Substitutions in a minibinder against a DUF4145 domain-containing protein

The target was a DUF4145 domain-containing protein from Pseudomonadota.

Target sequence: MKPHFENYFIDRASLLGEVLFYHLTLEALLTEIIRRSPNAPAESKLGKLMFAKKADECLRLGKLSKELHTAVMALNRVRNKYAHELGFEISFDAALALAKLCGEAGADFTDGVDGCTAAEAKTLGYDTFSLLNETFRNTFFEVACYQGEDEWLEFTS

Starting binder sequence: GRRRDLPKLAEAFANKEALLAFLRNVLKRNQDYVEYLERKKGPDAQYTVVLRKFVEFIKEQIAEVES

Co-folded model of the target and the binder:
Amino acid sequence: MKPHFENYFIDRASLLGEVLFYHLTLEALLTEIIRRSPNAPAESKLGKLMFAKKADECLRLGKLSKELHTAVMALNRVRNKYAHELGFEISFDAALALAKLCGEAGADFTDGVDGCTAAEAKTLGYDTFSLLNETFRNTFFEVACYQGEDEWLEFTS
Amino acid sequence: GRRRDLPKLAEAFANKEALLAFLRNVLKRNQDYVEYLERKKGPDAQYTVVLRKFVEFIKEQIAEVES
Repeated sequence: MKPHFENYFIDRASLLGEVLFYHLTLEALLTEIIRRSPNAPAESKLGKLMFAKKADECLRLGKLSKELHTAVMALNRVRNKYAHELGFEISFDAALALAKLCGEAGADFTDGVDGCTAAEAKTLGYDTFSLLNETFRNTFFEVACYQGEDEWLEFTS
Repeated sequence: GRRRDLPKLAEAFANKEALLAFLRNVLKRNQDYVEYLERKKGPDAQYTVVLRKFVEFIKEQIAEVES
């Protein structure tokens, strides 16, 4: 099998794409939580809220714990760096710290990587992008579960 | 029904095939995770149920792109 330069680039872009995908789904979930709340803002105002303001409002509404709010704000900062800083690369140690923060907020990790040292996580086969992917994905699902299952179901209609 | 905000990512792809490849990869990763959660937490655990519905959502997005 010939090595392909394109395969390396596609695999990395795909993993980063998943991080952006889960961030977009997370923002959509926060938006829906606000939309369904008593005294929801008008759609025009809701559409103009930044992610951080949506997260703050969900916390005020009791739809995020304080720990989950901290976690989603940290995820948002990482995604913003990737989206806006040319050449930004989070370190493995920083990605692991993010996983630990999200695990403290209730996100459930496959191999318990949020309890690992960096060396242990690498022995389990994690690299920085797989760690980010799981961190974003698992935090999104914990936010969804925090709402009760019915909120997530209507997300697909 | 509600309007989805998820397709904004789709605007970043050059063509339908690239978007489908991305969505199929996301689908596979989440299907594998559903199987893991079914074993670890049980098929009726809240997290398992939510993830299974998310897998169906991804399948719907793929079907929509293919149509």

All structures and outcomes described here were predicted by computation, and none was measured in an experiment.

1. K41L came out far behind the starting design, which served as the first reference. Binder K41, in helix 2, had formed a salt bridge with target D108. Leucine has no charge to pair with a carboxylate, which probably explains the loss, although the variant could not be placed reliably on the target.

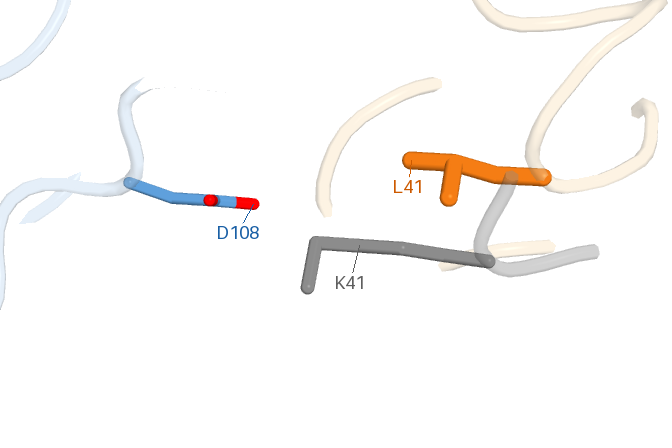
K41L beside target D108, with the old side chain in gray, the new one in orange and the target residue in blue. The close-ups each come from a single predicted structure, whose polar contacts are dashed; the text follows the consensus of the predictions, so the two can differ.

2. R29Q finished about level with the reference and was not kept. In helix 2, the arginine's salt bridge to target E18 became a hydrogen bond from glutamine, and binder V26 lost its contact with E18. A neutral polar partner apparently served this glutamate about as well as a charged one.

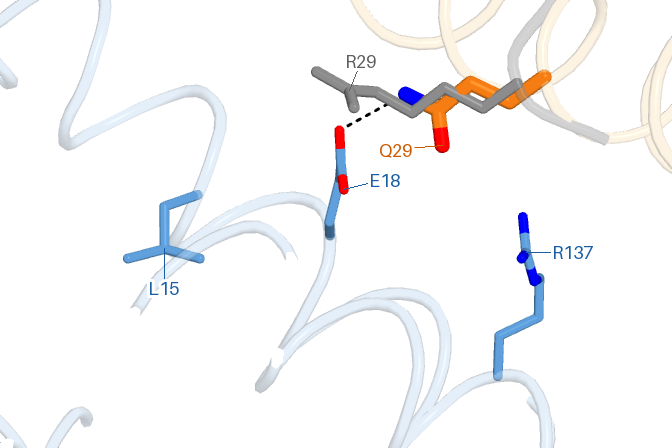
R29Q with target L15, E18 and R137.

3. Y33E was inferior by the score. The helix 2 tyrosine had lain against target R137 and hydrogen-bonded to the backbone of target D108. No dependable complex emerged for the variant, but glutamate would remove the ring and bring a negative charge near D108, either of which could outweigh any attraction to R137.

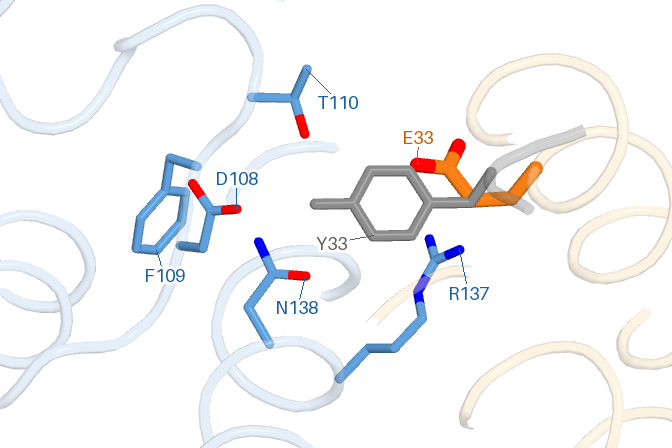
Y33E among target D108, T110, R137 and N138.

4. F54I fell far behind in the prediction. From helix 3, binder F54 had reached into an aromatic cluster formed by target F21, Y22, F140, F141 and W152. The variant's placement was uncertain. Isoleucine is hydrophobic but shorter and branched, so it presumably could not span the cluster as the flat ring had.

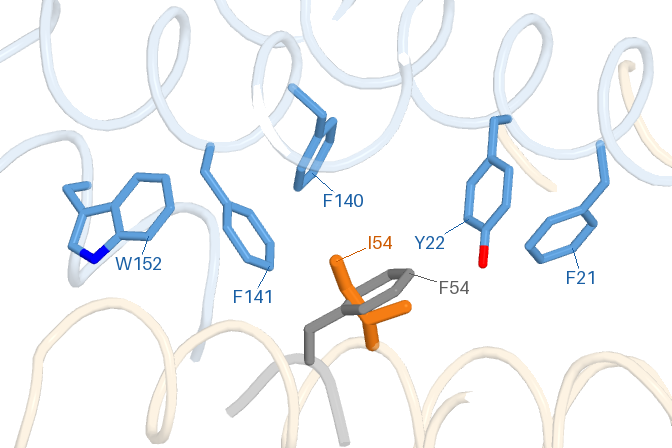
F54I amid target F21, Y22, F140, F141 and W152.

5. R2Q+N30R was far inferior to the reference by the score. Binder R2, in the N-terminal loop, had formed a salt bridge with target E32, while N30 in helix 2 had hydrogen-bonded to target Y22. A long, charged arginine may fit poorly beside Y22, but with no trustworthy structure, this variant alone could not divide the blame between the substitutions.

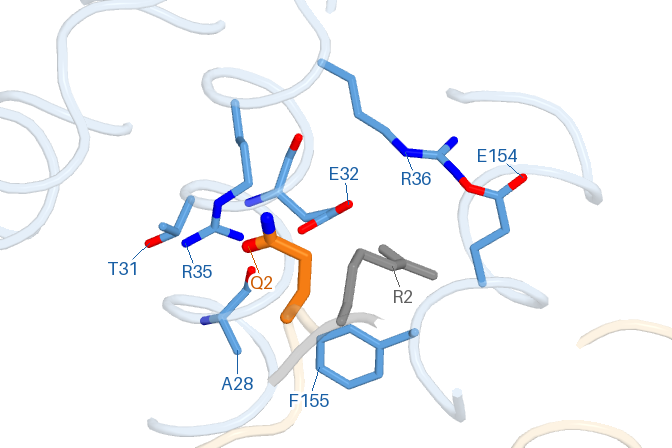
R2Q near target A28, E32 and R35, with the variant overlaid on the earlier design's pose.

6. R2S left the prediction essentially unchanged, and the reference stayed. Serine gave up the salt bridge to target E32 and found no lasting contact in its place. That bridge therefore seemed dispensable, which made N30R the likelier culprit in the previous variant, although it was not tested alone.

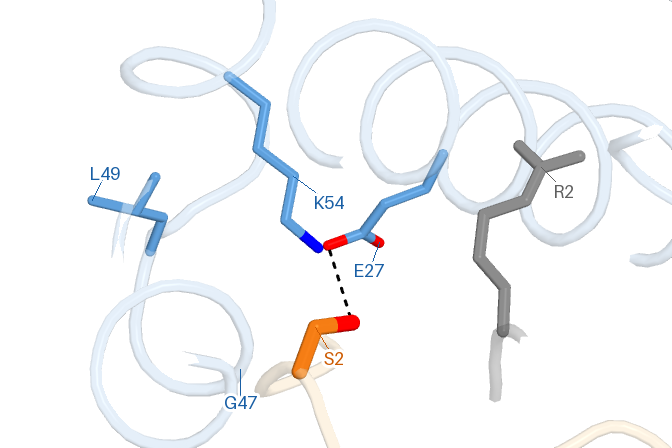
R2S with target E27, G47, L49 and K54, with the old binder overlaid on the new pose.

7. L9W came out behind the reference. Binder L9, in helix 1, had rested against the hydrophobic target residues F21 and L24. Tryptophan is also hydrophobic but much bulkier, so crowding was a plausible cause, though the modelled complex was too uncertain to show it.

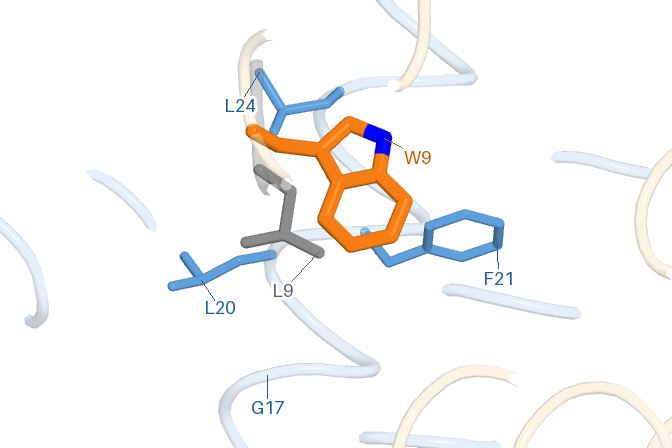
L9W beside target G17, L20, F21 and L24.

8. L9K+Q46M proved inferior by the score and had no well-defined binding mode. Lysine put a charge where binder L9 had met target F21 and L24. Methionine, in helix 3, removed the amide through which binder Q46 had hydrogen-bonded to the backbone of target C145. Either change could have been responsible.

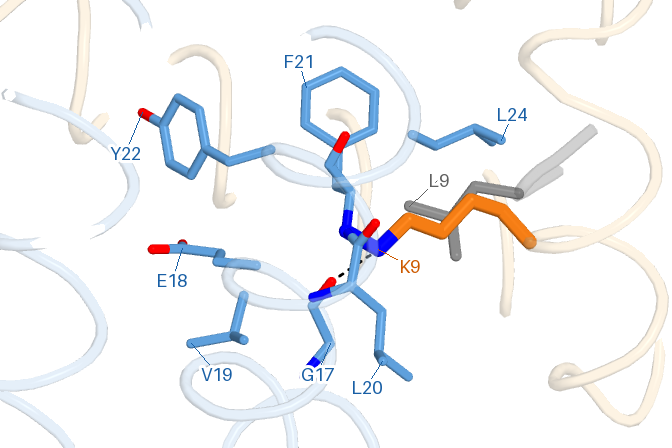
L9K with target E18, L20, F21 and L24.

9. R29Y roughly tied with the reference and was not carried forward. The binder shifted, and position 29 left target E18 to lie against target P3, F5, Y8 and R137, with hydrogen bonds to N133 and R137. Binder L9 and F22 gained contacts, while binder V26, V50 and F54 lost target E18, C145 and F141, respectively. The gains and losses may have cancelled out.

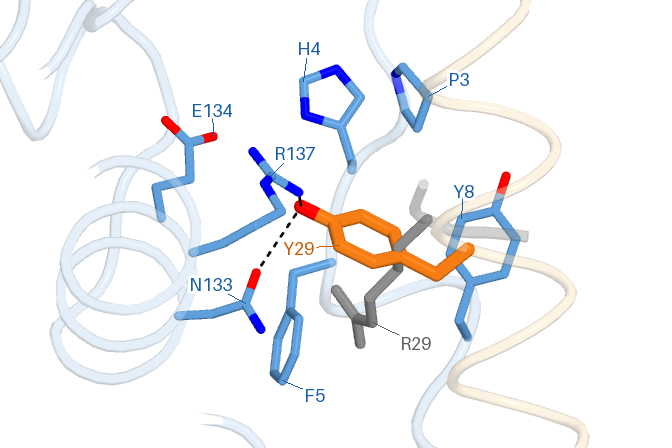
R29Y among target P3, F5, Y8, N133 and R137.

10. V50E dropped far behind in the prediction. Binder V50, in helix 3, had sat against target C145 and W152, with a backbone hydrogen bond to W152. The variant's contacts could not be established, but burying a carboxylate on this nonpolar surface would be expected to be costly.

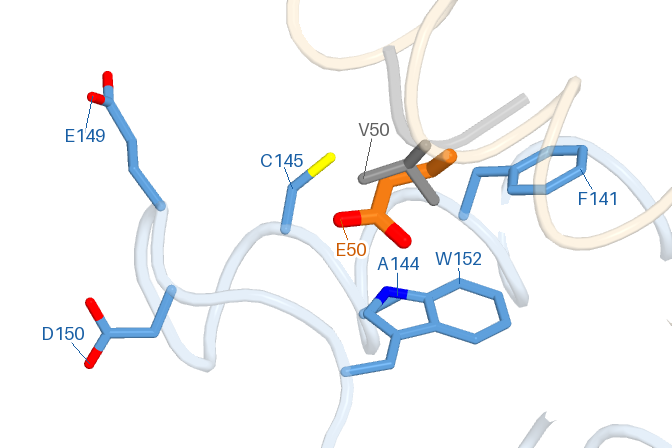
V50E near target F141, C145, E149 and W152.

11. V50S also came out behind, though by less than V50E, and again gave no reliable arrangement. Serine is small and polar, and would cover target C145 and W152 poorly. Together, the two variants suggested that losing valine's nonpolar surface carried one cost and introducing a larger, charged group added another.

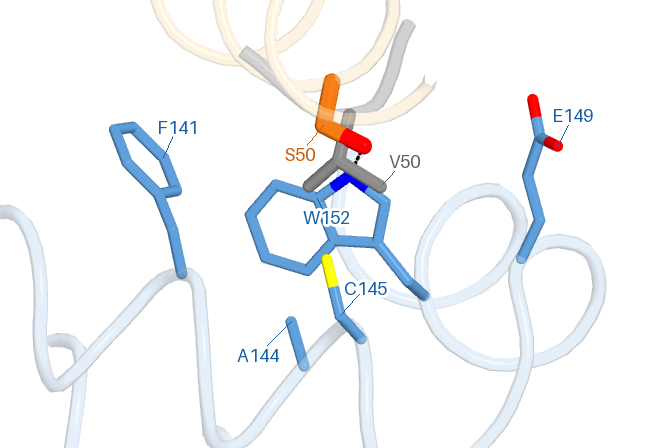
V50S near target F141, A144, C145 and W152.

12. R4M came out far ahead in the prediction and became the reference. The loop arginine had made no persistent contact with the target, whereas methionine settled against target F21 and L24. Binder K8, L9 and L23 also gained contacts with target L24, L20 and F21, respectively, while binder R29 lay less closely against target E18. The flexible, nonpolar side chain appeared to extend the hydrophobic interface and help seat its neighbours.

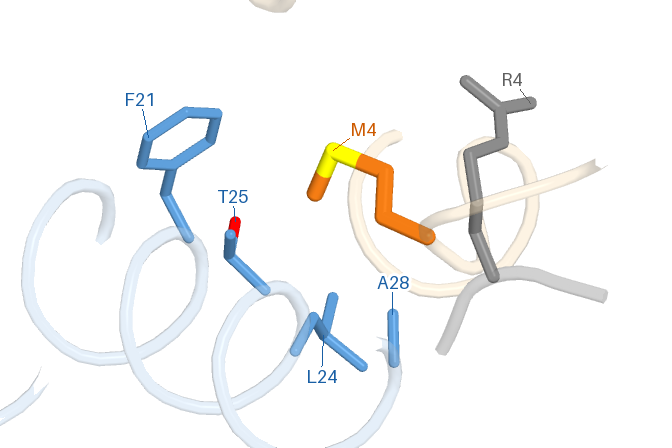
R4M with target F21, L24, T25 and A28, with the old binder overlaid on the new pose.

13. Y47R+L51A was superior by the score, and both helix 3 substitutions joined R4M in the reference. Binder Y47 had touched target D108 and C145 and hydrogen-bonded to E142. Arginine formed a salt bridge with E142 and lay along target F141 and C145. Alanine kept the leucine's contact with F141, which binder V50 now also reached, and binder Y33 gained a hydrogen bond to target N138. Charge pairing, a closer fit around F141 or both may have helped, as neither substitution was tested alone.

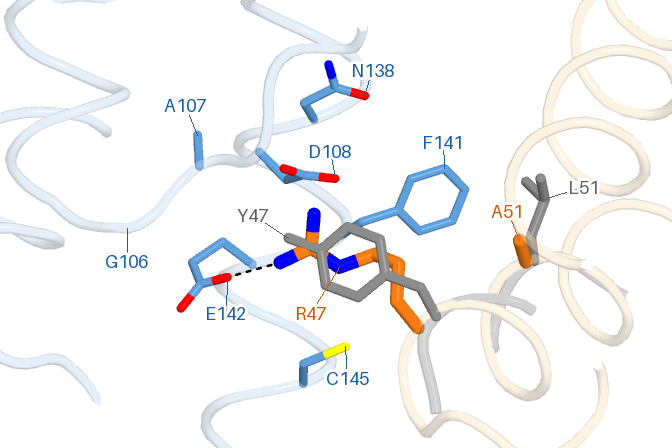
Y47R+L51A with target D108, N138, F141, E142 and C145.

14. V50Y+I58F ended far behind the new reference. In helix 3, tyrosine kept the valine's partners and added target A144, while F58 pressed against target F21, which isoleucine had only grazed. However, the binder shifted: its M4 and K8 lost target L24, and its L9 lost target L20. The added bulk seemed to buy local contacts at the expense of the binder's N-terminal region.

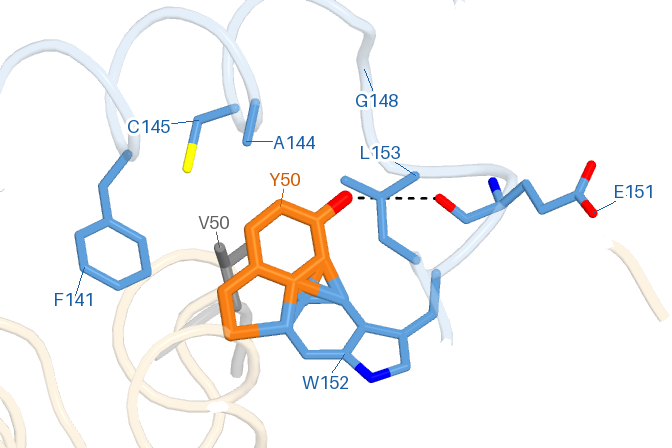
V50Y among target F141, A144, C145 and W152.

15. Q46L+V49T made no appreciable difference to the score and was set aside. In helix 3, leucine lost the hydrogen bond to the backbone of target C145 but still touched that residue and reached target E149. Binder position 49 stayed at the fringe of the interface. The hydrogen bond thus looked replaceable, hinting that L9K had been the more harmful part of L9K+Q46M.

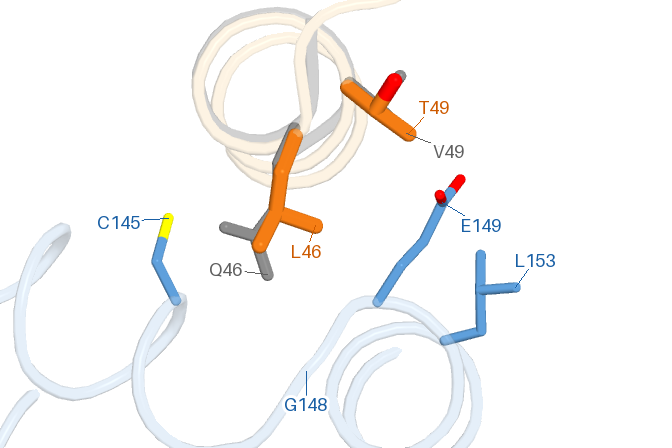
Q46L+V49T beside target C145, G148, E149 and L153.

16. R2I moved ahead in the prediction and was added to the reference. By this stage, binder R2 touched only target A28. Isoleucine contacted target A28, L29, E32, W152 and F155, and its backbone hydrogen-bonded to that of F155. The backbone of binder G1 gained a hydrogen bond to target E32, while binder Y33 lost its bond to target N138. A nonpolar side chain probably anchored the loop, which serine had not done in the starting design.

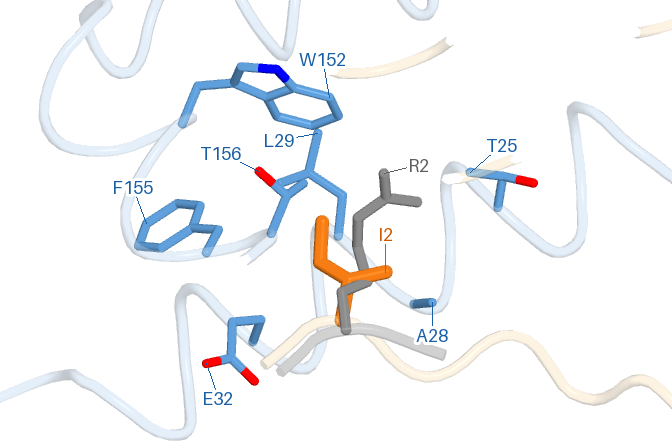
R2I among target A28, L29, E32, W152 and F155.

17. F54V was inferior to the reference by the score. Valine retained target F140 and F141 but no longer reached F21, Y22, T25 or W152, and binder V50 lost its backbone hydrogen bond to target W152. New contacts from binder F57 and I58 evidently did not compensate. As with F54I, a smaller aliphatic side chain seemed unable to fill the aromatic pocket.

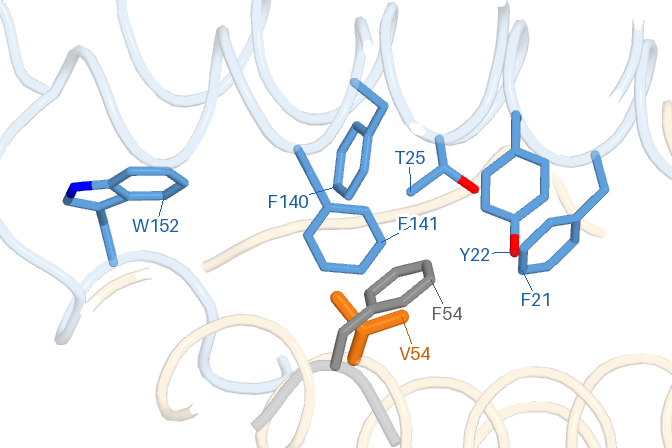
F54V amid target F21, Y22, T25, F140, F141 and W152.

18. V26I+Y36F was on a par with the reference and was not adopted. In helix 2, isoleucine kept the contact with target F21 and added E18, while phenylalanine leaned on target T110 just as tyrosine had. These conservative changes suggested that the hydroxyl of binder Y36 contributed little in this setting.

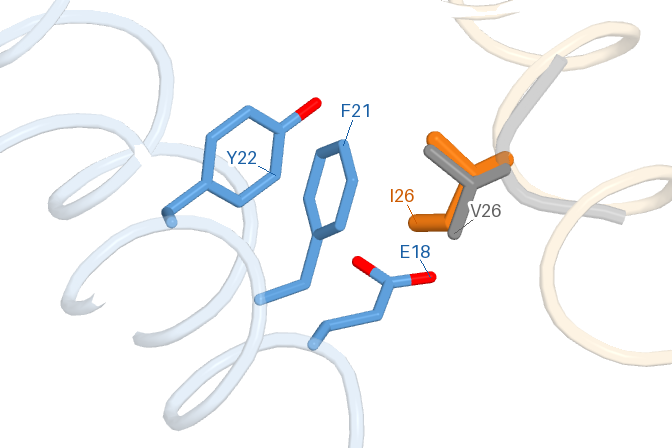
V26I beside target E18, F21 and Y22.

19. Y33W came out about even, leaving the reference in place. Tryptophan preserved the tyrosine's contacts with target R137 and F141 and added T110 and N138. Elsewhere, binder R47 reached target D108, and binder R3 approached the like-charged target R35, possibly offsetting the gains. Taken with Y33E, this suggested that position 33 suited an aromatic ring but gained little from a larger one.

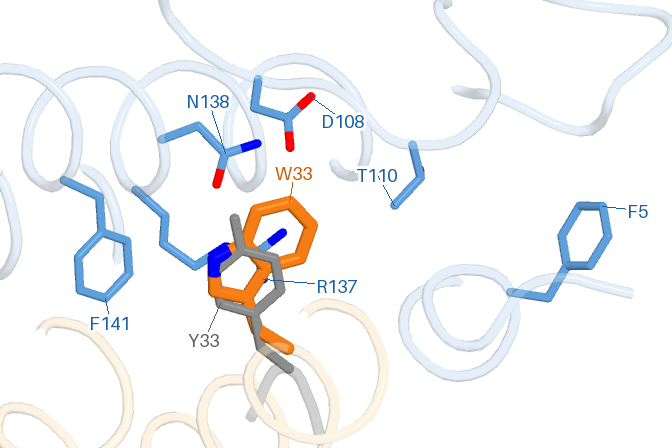
Y33W among target T110, R137, N138 and F141.

The best design overall was variant 16, which carried R2I+R4M+Y47R+L51A. It came out far ahead of the starting design, and its interface was predicted with confidence.

Final binder sequence: GIRMDLPKLAEAFANKEALLAFLRNVLKRNQDYVEYLERKKGPDAQRTVVARKFVEFIKEQIAEVES

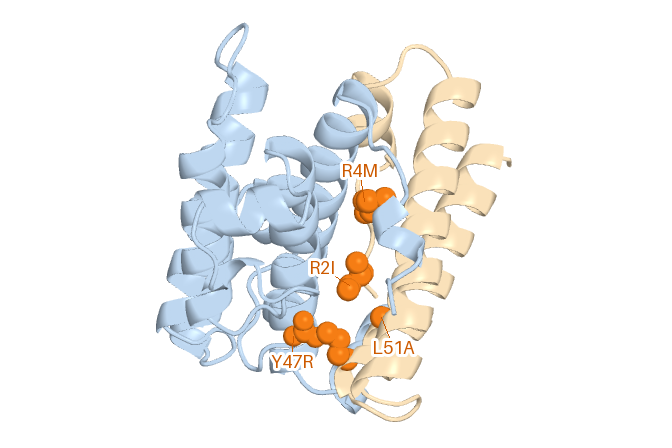
The whole final complex, with the target in pale blue, the binder in pale orange and the side chains that differ from the start as orange spheres.

The predictions favored a binder that covered the target's hydrophobic surface with side chains of the appropriate size. At the centre, binder position 54 called for phenylalanine to span target F21, Y22, F140, F141 and W152, and position 50 for a compact nonpolar residue such as valine. Leucine at binder position 9 and methionine at 4 covered the patch around target F21 and L24, while isoleucine at 2 extended the interface to target L29 and F155.

Around that core, the predictions favored lysine at binder position 41, opposite target D108, and an aromatic ring at 33, against target R137. Arginine at 47, opposite target E142, was favored in combination with alanine at 51. Binder N30 seemed worth retaining, on indirect evidence, whereas positions 26, 29, 36, 46 and 49 tolerated the substitutions tried.

The changes to avoid, by these predictions, were shrinking binder F54, making position 50 polar or charged, putting an acid at 33 and replacing K41 with a nonpolar residue. Extra bulk at position 9, or at 50 and 58 together, was also disfavored, so new local contacts had to be weighed against the fit of the whole binder.